Designing an antibody Fv against a TIGR02647 family protein

The site on this TIGR02647 family protein poses a problem of mixed chemistry. Acidic side chains share a helical surface with leucines, and the neighbouring loops expose both polar and hydrophobic groups. A binder must replace the water it strips from the charges while also fitting the nonpolar surface between them.

Target sequence: MTFTFDMVAELNLLLKFPNKSLMQGLKIHNDAEPDVVAAAKRLFEKGIVTLPDGGYLTDLGHDLFEHAQVVKMALTHK

Starting design: VH: QVQLVQSGAELKKPGSSVKVSCKASGYIFLHSSMNWVKQAPGQGLEWIGRITPLLGTTHYNQDFKDKATLTVDKSTNTAYMELSSLRSEDTAVYYCARTGEHALADWGQGTLVTVSS VL: DIQMTQSPSTLSASVGDRVTITCKASENIYGSLSWYQQKPGKAPKLLIYGVSTLHTGVPSRFSGSGSGTDFTLTISSLQPDDFATYYCGQMGIKSATFGQGTKVEVK

Predicted structure:
């Protein structure tokens, strides 16, 4: 099973969230790129963020952020 | 409605172990972390740790990292806490509690674990 | 490690009194502050989260305020059902801590 386009959009958006504090978050406005707006909604539906337009990372969201960051760093390495 | 139903009271001897269960219903089990809290007789609340069921990721209070082990069974929506090498100071009521809105939104009824010789 | 210090430890009050309980964090917790009520033999229940947001079903006589490190739970007019022990708590990314509790008892 490979990463789908939707999963990649979700991972990219996840990594844009602040991860230093539970009360720091992100707002995705209605006029953002459609793929980003849709990715935010899917992250909310999966319990990764607190609102359909972003909000904060949940406990699951913070744990996933740490894993995704490690994967991104490893794949960026030359 | 969210329900967290814990296993029954346990009477244990020093040096043994105990596994307390917490069966969850009324929400998507994989979306919320599950916490465990200790309350010794006549004392306050002490956070033991939490587990994120989807990933199995755990975070522990440093005081409990060699005492408690948190697991889940995703197929039965059940969280577990195992306490090892039981001593008299482990006598307490133990609660499971679901994270919601960065707070402990829903609590189990508690499980009394008594450790006596 | 974030420490939460509640005061007072015990408070004697009468029905109708305005009750104030304070909670101080050892460092900024960015509004990740909650209040819990516990009666003898019962599990705690969430009253307030996010400093000031009432949990579903909590009477409006309960209110929370504060910022940074200093937080307050207020009961505007104490009712018989409000005699209980109250805890503040903070939730961090990898940890959580509670205050030591405040017992509100009949004067």
């Amino acid at each position: 099973m490979t990463f789908t386009f939707d999963m990649v959009a979700e991972l990219n958006l996840l990594l844009k969230f602040p991860n230093k504090s539970l009360m720091q978050g992100l707002k995705i406005h209605n006029d953002a790129e459609p793929d980003v707006v849709a990715a935010a909604k899917r992250l909310f539906e999966k319990g990764i963020v607190t609102l359909p337009d972003g909000g904060y990372l949940t406990d699951l969201g913070h744990d996933l952020f740490e894993h995704a960051q490690v994967v991104k760093m490893a794949l960026t390495h030359k | 409605q969210v329900q967290l139903v814990q296993s029954g009271a346990e009477l244990k001897k020093p040096g043994s172990s105990v596994k307390v269960s917490c069966k969850a219903s009324g929400y998507i089990f994989l979306h919320s972390s599950m916490n465990w809290v200790k309350q010794a007789p006549g004392q306050g609340l002490e956070w033991i740790g939490r587990i994120t069921p989807l990933l199995g990721t755990t975070h522990y209070n440093q005081d409990f990292k060699d005492k408690a082990t948190l697991t889940v069974d995703k197929s039965t929506n059940t969280a577990y806490m195992e306490l090892s090498s039981l001593r008299s100071e482990d006598t307490a009521v133990y609660y499971c509690a679901r994270t919601g809105e960065h707070a402990l939104a829903d609590w189990g009824q508690g499980t009394l674990v008594t450790v006596s010789s | 490690d974030i420490q939460m210090t509640q005061s007072p430890s015990t408070l004697s009050a009468s029905v109708g009194d305005r009750v104030t309980i304070t909670c101080k964090a050892s460092e900024n917790i960015y509004g990740s502050l909650s209040w819990y009520q516990q009666k003898p033999g019962k599990a705690p229940k969430l009253l307030i989260y996010g400093v000031s947001t009432l949990h579903t079903g909590v009477p409006s006589r309960f209110s929370g305020s504060g910022s940074g490190t200093d937080f307050t739970l207020t009961i505007s007019s104490l009712q018989p059902d409000d005699f209980a022990t109250y805890y503040c708590g903070q939730m961090g990314i990898k940890s959580a801590t509670f205050g030591q509790g405040t017992k509100v008892e009949v004067k």

Binder residues carry the prefix VH or VL, and unprefixed residues belong to the target. Numbering is sequential along each chain and follows no antibody scheme. All structures and outcomes here are computed, and none is measured at the bench.

In the starting design, VH S33, R50 and T99 engage D59, while VH CDR-H2 lies across L60, D63 and L64. VH H102 and several VL residues meet the loop from K20 to M23. Each variant is built on, and compared with, the best design so far, called the incumbent.

1. The variant combining VH H31Y, VH R50K, VL G31R and VL I93S ranks far lower than the starting design. In the incumbent, VH H31 hydrogen-bonds to the K46 backbone, VH R50 pairs with D59, VL G31 grazes M23, and VL I93 rests against K20, S21, L22 and H62. The variant yields no reliable binding arrangement. Serine offers less nonpolar surface than isoleucine, and lysine has fewer hydrogen-bond donors than arginine, but no single edit can be blamed.

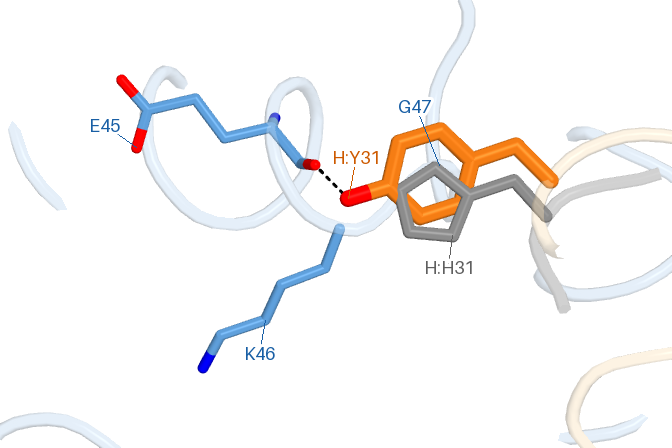
VH H31Y beside target E45, K46 and G47, with the old side chain gray, the new one orange and the target residues blue. Throughout, dashed lines are the polar contacts of just the one model drawn; a bond that most other predictions lack is treated as absent in the text.

2. VL Y30H leaves the ranking essentially unchanged, so the incumbent stays. Histidine lies against S21 as tyrosine does, although nearby VL S32 loses contact with M23. This edge of CDR-L1 appears not to need tyrosine specifically.

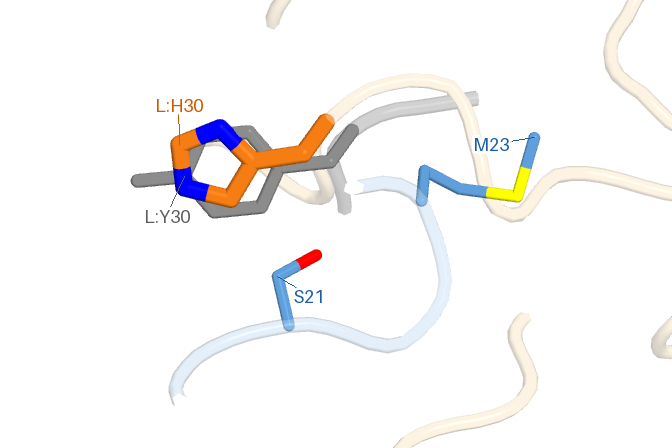
VL Y30H near target S21 and M23.

3. Together, VH T57L, VL G31N, VL S32R and VL I93M underperform badly in silico. The original residues touch D63 (VH T57), M23 (VL G31, faintly, and VL S32) and the K20 to L22 stretch plus H62 (VL I93). Every replacement is larger or longer, so crowding is plausible, but the model cannot place the variant dependably enough to show it.

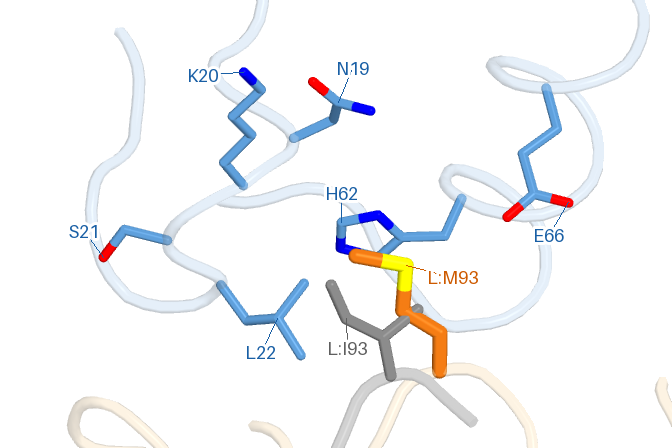
VL I93M amid target K20, S21, L22 and H62.

4. VH H102Y comes out behind in the prediction. Tyrosine keeps the histidine's contacts with L22 and M23 and extends to T50 and Y56, while VL M91 gains contact with L22. The contacts do not explain the decline, but they show that touching more of the target need not improve a design.

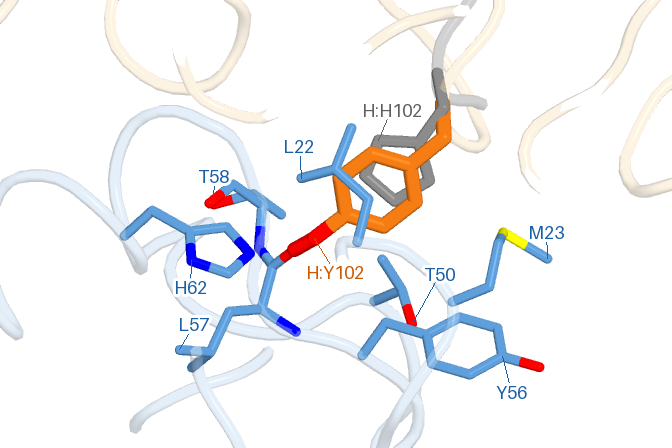
VH H102Y among target L22, M23, T50 and Y56.

5. VH T57V with VL S32N ranks about level with the incumbent and is not kept. Valine sits against D63 as threonine does, and asparagine preserves the serine's contact with M23. Valine has nearly the shape of threonine, which suggests that the hydroxyl at VH 57 is dispensable in this background.

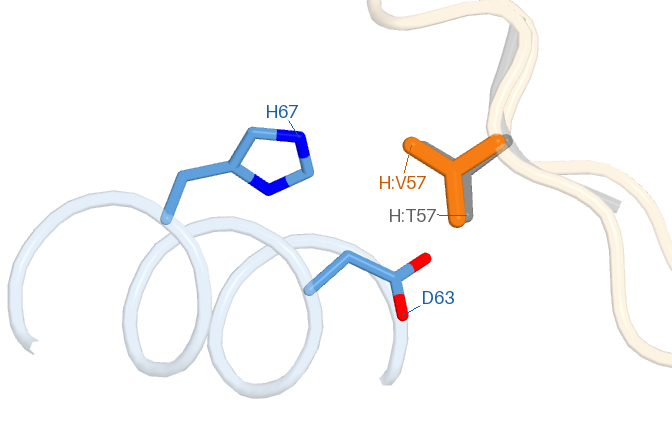
VH T57V next to target D63 and H67.

6. The pair VH T52W and VH L54R is far inferior by the score. Both original residues lie on L60, and VH T52 also hydrogen-bonds to D63. No trustworthy complex emerges for the variant. A bulky indole in place of a small threonine, or a charge set against a leucine, could each disrupt this patch.

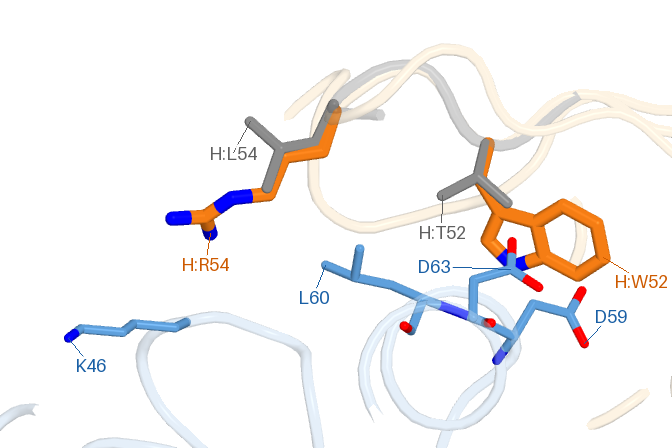
VH T52W and VH L54R, laid onto the earlier design's pose, with target D59, L60 and D63.

7. VH M34I, VH E101Y, VL Y30K and VL S32A together outperform the starting design in silico, and this variant becomes the incumbent. Neither VH position makes a lasting target contact before or after. VL K30 only brushes S21, M23 and Q24, where tyrosine rested on S21, and VL A32 retains the contact with M23. VL M91 now meets L22. Removing a glutamate and adding a lysine may suit an acidic site, but the credit belongs to the group.

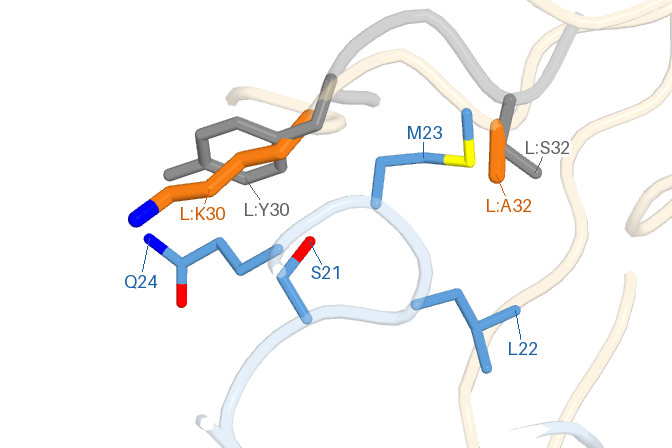
VL Y30K and VL S32A along target S21, L22, M23 and Q24.

8. VH T57L, on its own, ranks far lower. In the new incumbent, the threonine hydrogen-bonds to D63, whereas leucine merely touches it. VH L55 also loses D63, and VL I93 loses K20 and S21. Since valine is tolerated in variant 5, the likelier problem is leucine's greater length and different branching, which may shift the whole Fv.

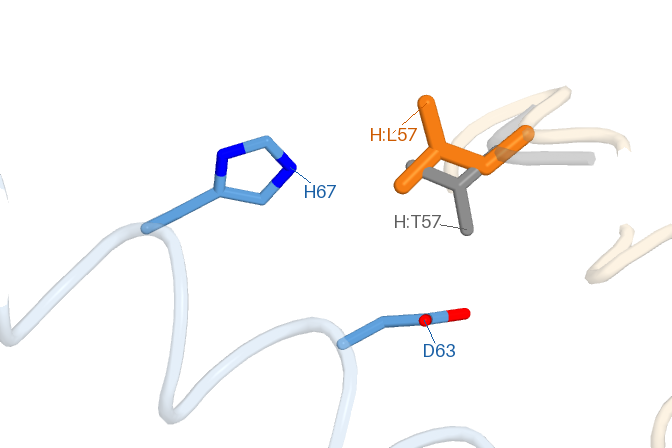
VH T57L facing target D63 and H67.

9. VL M91K comes out ahead in the prediction and is carried forward. Methionine lies against L22, whereas lysine forms a salt bridge with D59. VH R50 adds a salt bridge to D63, although VH T52 and VH H59 lose their hydrogen bonds to that residue and VH T52 moves from L60 to D59. Lysine is unbranched like methionine but ends in a positive charge, and better pairing of the aspartates probably outweighs the losses.

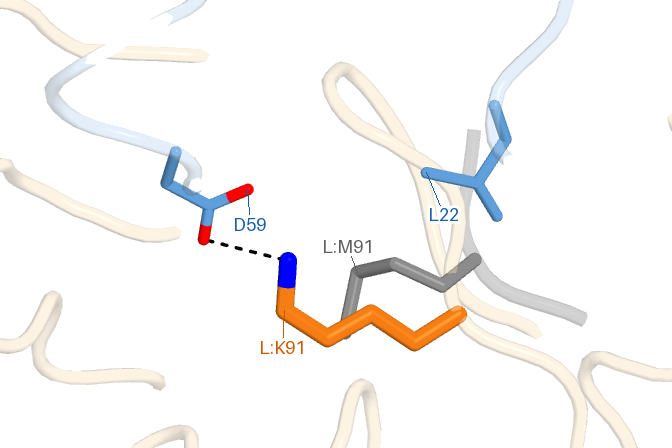
VL M91K with target L22 and D59.

10. With VH R50N and VH L55G, the design falls far behind the incumbent. Arginine bridges to both D59 and D63, but the short, neutral asparagine scarcely reaches D59. Glycine gives up the leucine's contacts with L60, D63 and L64. New hydrogen bonds from VH T99 to D59 and from VH H102 to the L57 backbone evidently do not compensate. Charge pairing and hydrophobic cover disappear together, so their separate costs are unknown.

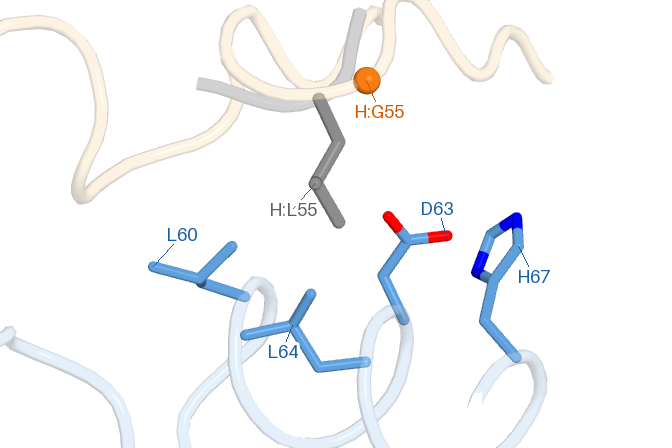
VH L55G opposite target L60, D63, L64 and H67.

11. VH T52H underperforms by a wide margin in silico. Histidine touches L60 as well as the threonine's partner D59, and VH T99 gains a hydrogen bond to D59. However, VH L55 loses D63, VL A32 loses M23, and the VH H31 hydrogen bond slips from the backbone of K46 to that of E45. Such scattered changes suggest that a ring is too large here and displaces the binder.

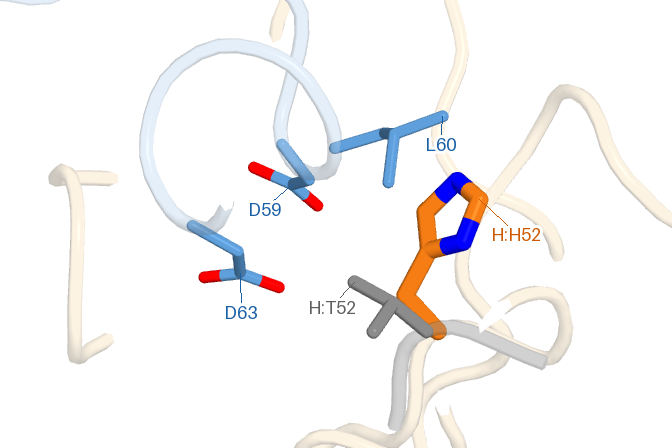
VH T52H against target D59, L60 and D63.

12. VH G100D combined with VL A96M is superior by the score and becomes the incumbent. Neither position holds a steady contact with the target in either design. Elsewhere, VH T52 returns from D59 to L60, and both it and VH H59 regain hydrogen bonds to D63. The effect is presumably indirect, perhaps through the conformation of CDR-H3 and CDR-L3, and cannot be assigned to either edit. An added negative charge is evidently tolerated at VH 100 in this combination.

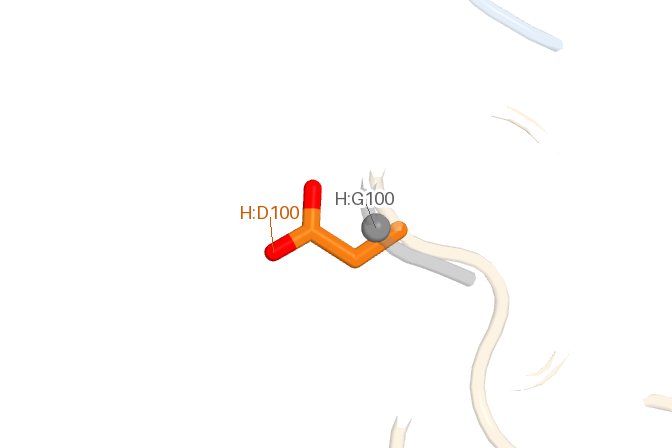
VH G100D, with no target residue close enough to be drawn.

13. VH L55Q ranks lower than the incumbent. Leucine fits against L60, D63 and L64, while glutamine only skims these residues and H67. The hydrogen bond from VH T57 to D63 also disappears. A polar amide is probably a poor partner for the target's exposed leucines.

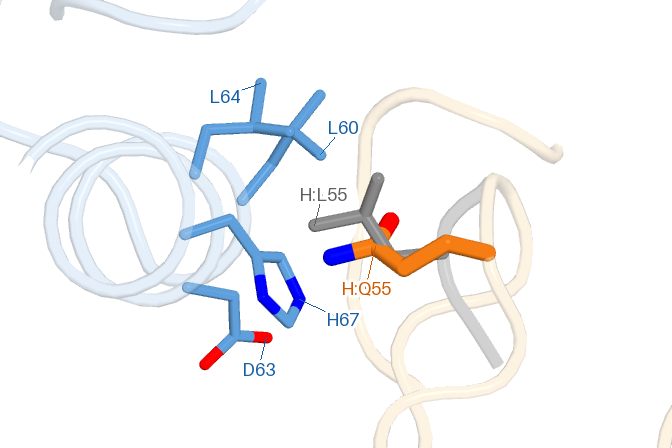
VH L55Q near target L60, D63, L64 and H67.

14. VH L30R with VL G31S is inferior by the score. Before and after, VH 30 makes only glancing contact with L60, as VL 31 does with M23. VH T57 again loses its hydrogen bond to D63, but the local contacts leave the cause unclear. Extra positive charge is apparently no guarantee of improvement.

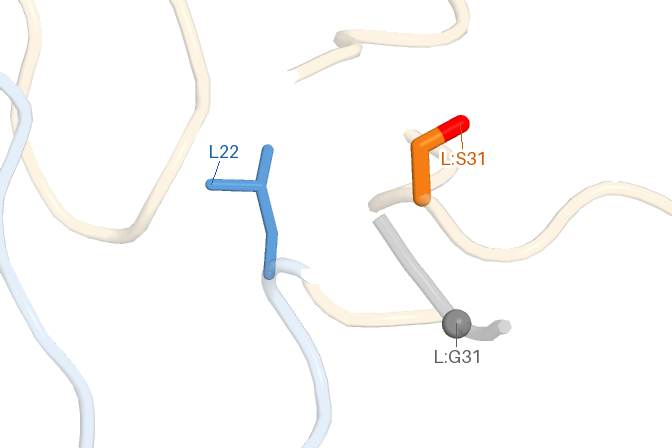
VL G31S near target L22, with the old binder laid onto the new pose.

15. The combination of VH S33R, VH T52Y, VH T57P and VL I93V comes out far behind in the prediction. The original VH residues hydrogen-bond to D59 (VH S33) and D63 (VH T52 and T57), and VL I93 spans K20, S21, L22 and H62. The model finds no convincing placement for the variant. Arginine and tyrosine may crowd the helix, proline constrains the backbone, and valine shortens a hydrophobic contact, but these effects cannot be separated.

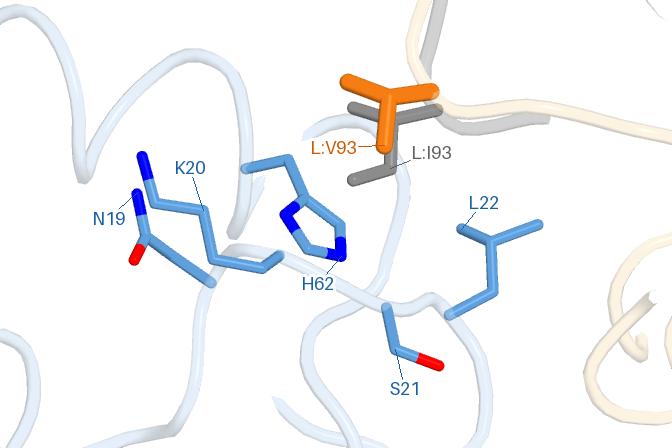
VL I93V, laid onto the earlier design's pose, with target K20, S21, L22 and H62.

The best design is variant 12, which ranks far higher than the start and has a confidently predicted interface. It carries VH M34I, G100D and E101Y, together with VL Y30K, S32A, M91K and A96M.

Final design: VH: QVQLVQSGAELKKPGSSVKVSCKASGYIFLHSSINWVKQAPGQGLEWIGRITPLLGTTHYNQDFKDKATLTVDKSTNTAYMELSSLRSEDTAVYYCARTDYHALADWGQGTLVTVSS VL: DIQMTQSPSTLSASVGDRVTITCKASENIKGALSWYQQKPGKAPKLLIYGVSTLHTGVPSRFSGSGSGTDFTLTISSLQPDDFATYYCGQKGIKSMTFGQGTKVEVK

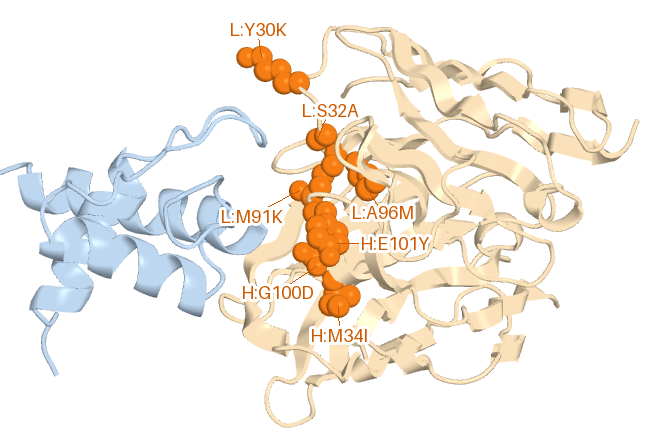
The whole final complex, with the target pale blue, the binder pale orange and the side chains that differ from the start shown as orange spheres.

The predictions favor a binder organized around D59 and D63. Long cationic side chains reach these aspartates: VH R50 pairs with both, and VL K91, the only improvement isolated as a single edit, pairs with D59. Compact polar residues complete the network, with VH S33 and T99 hydrogen-bonding to D59 and VH T52, T57 and H59 to D63. Beside this core, the models favor hydrophobic cover, supplied by VH L54 on L60, VH L55 on L60 and L64, and VL I93 around L22 and H62. Histidine is preferred to tyrosine at VH 102, where it meets L22, T58 and the L57 backbone. VH H31 at the K46 backbone and VL K94 at E66 hold the edges, though neither is tested alone.

The predictions argue against rings at VH 52, a longer side chain at VH 57, a polar replacement for VH L55, and stripping VH R50 and L55 together. They leave more freedom at VL 30 and VL 32, and they suggest that positions outside direct contact are also worth varying.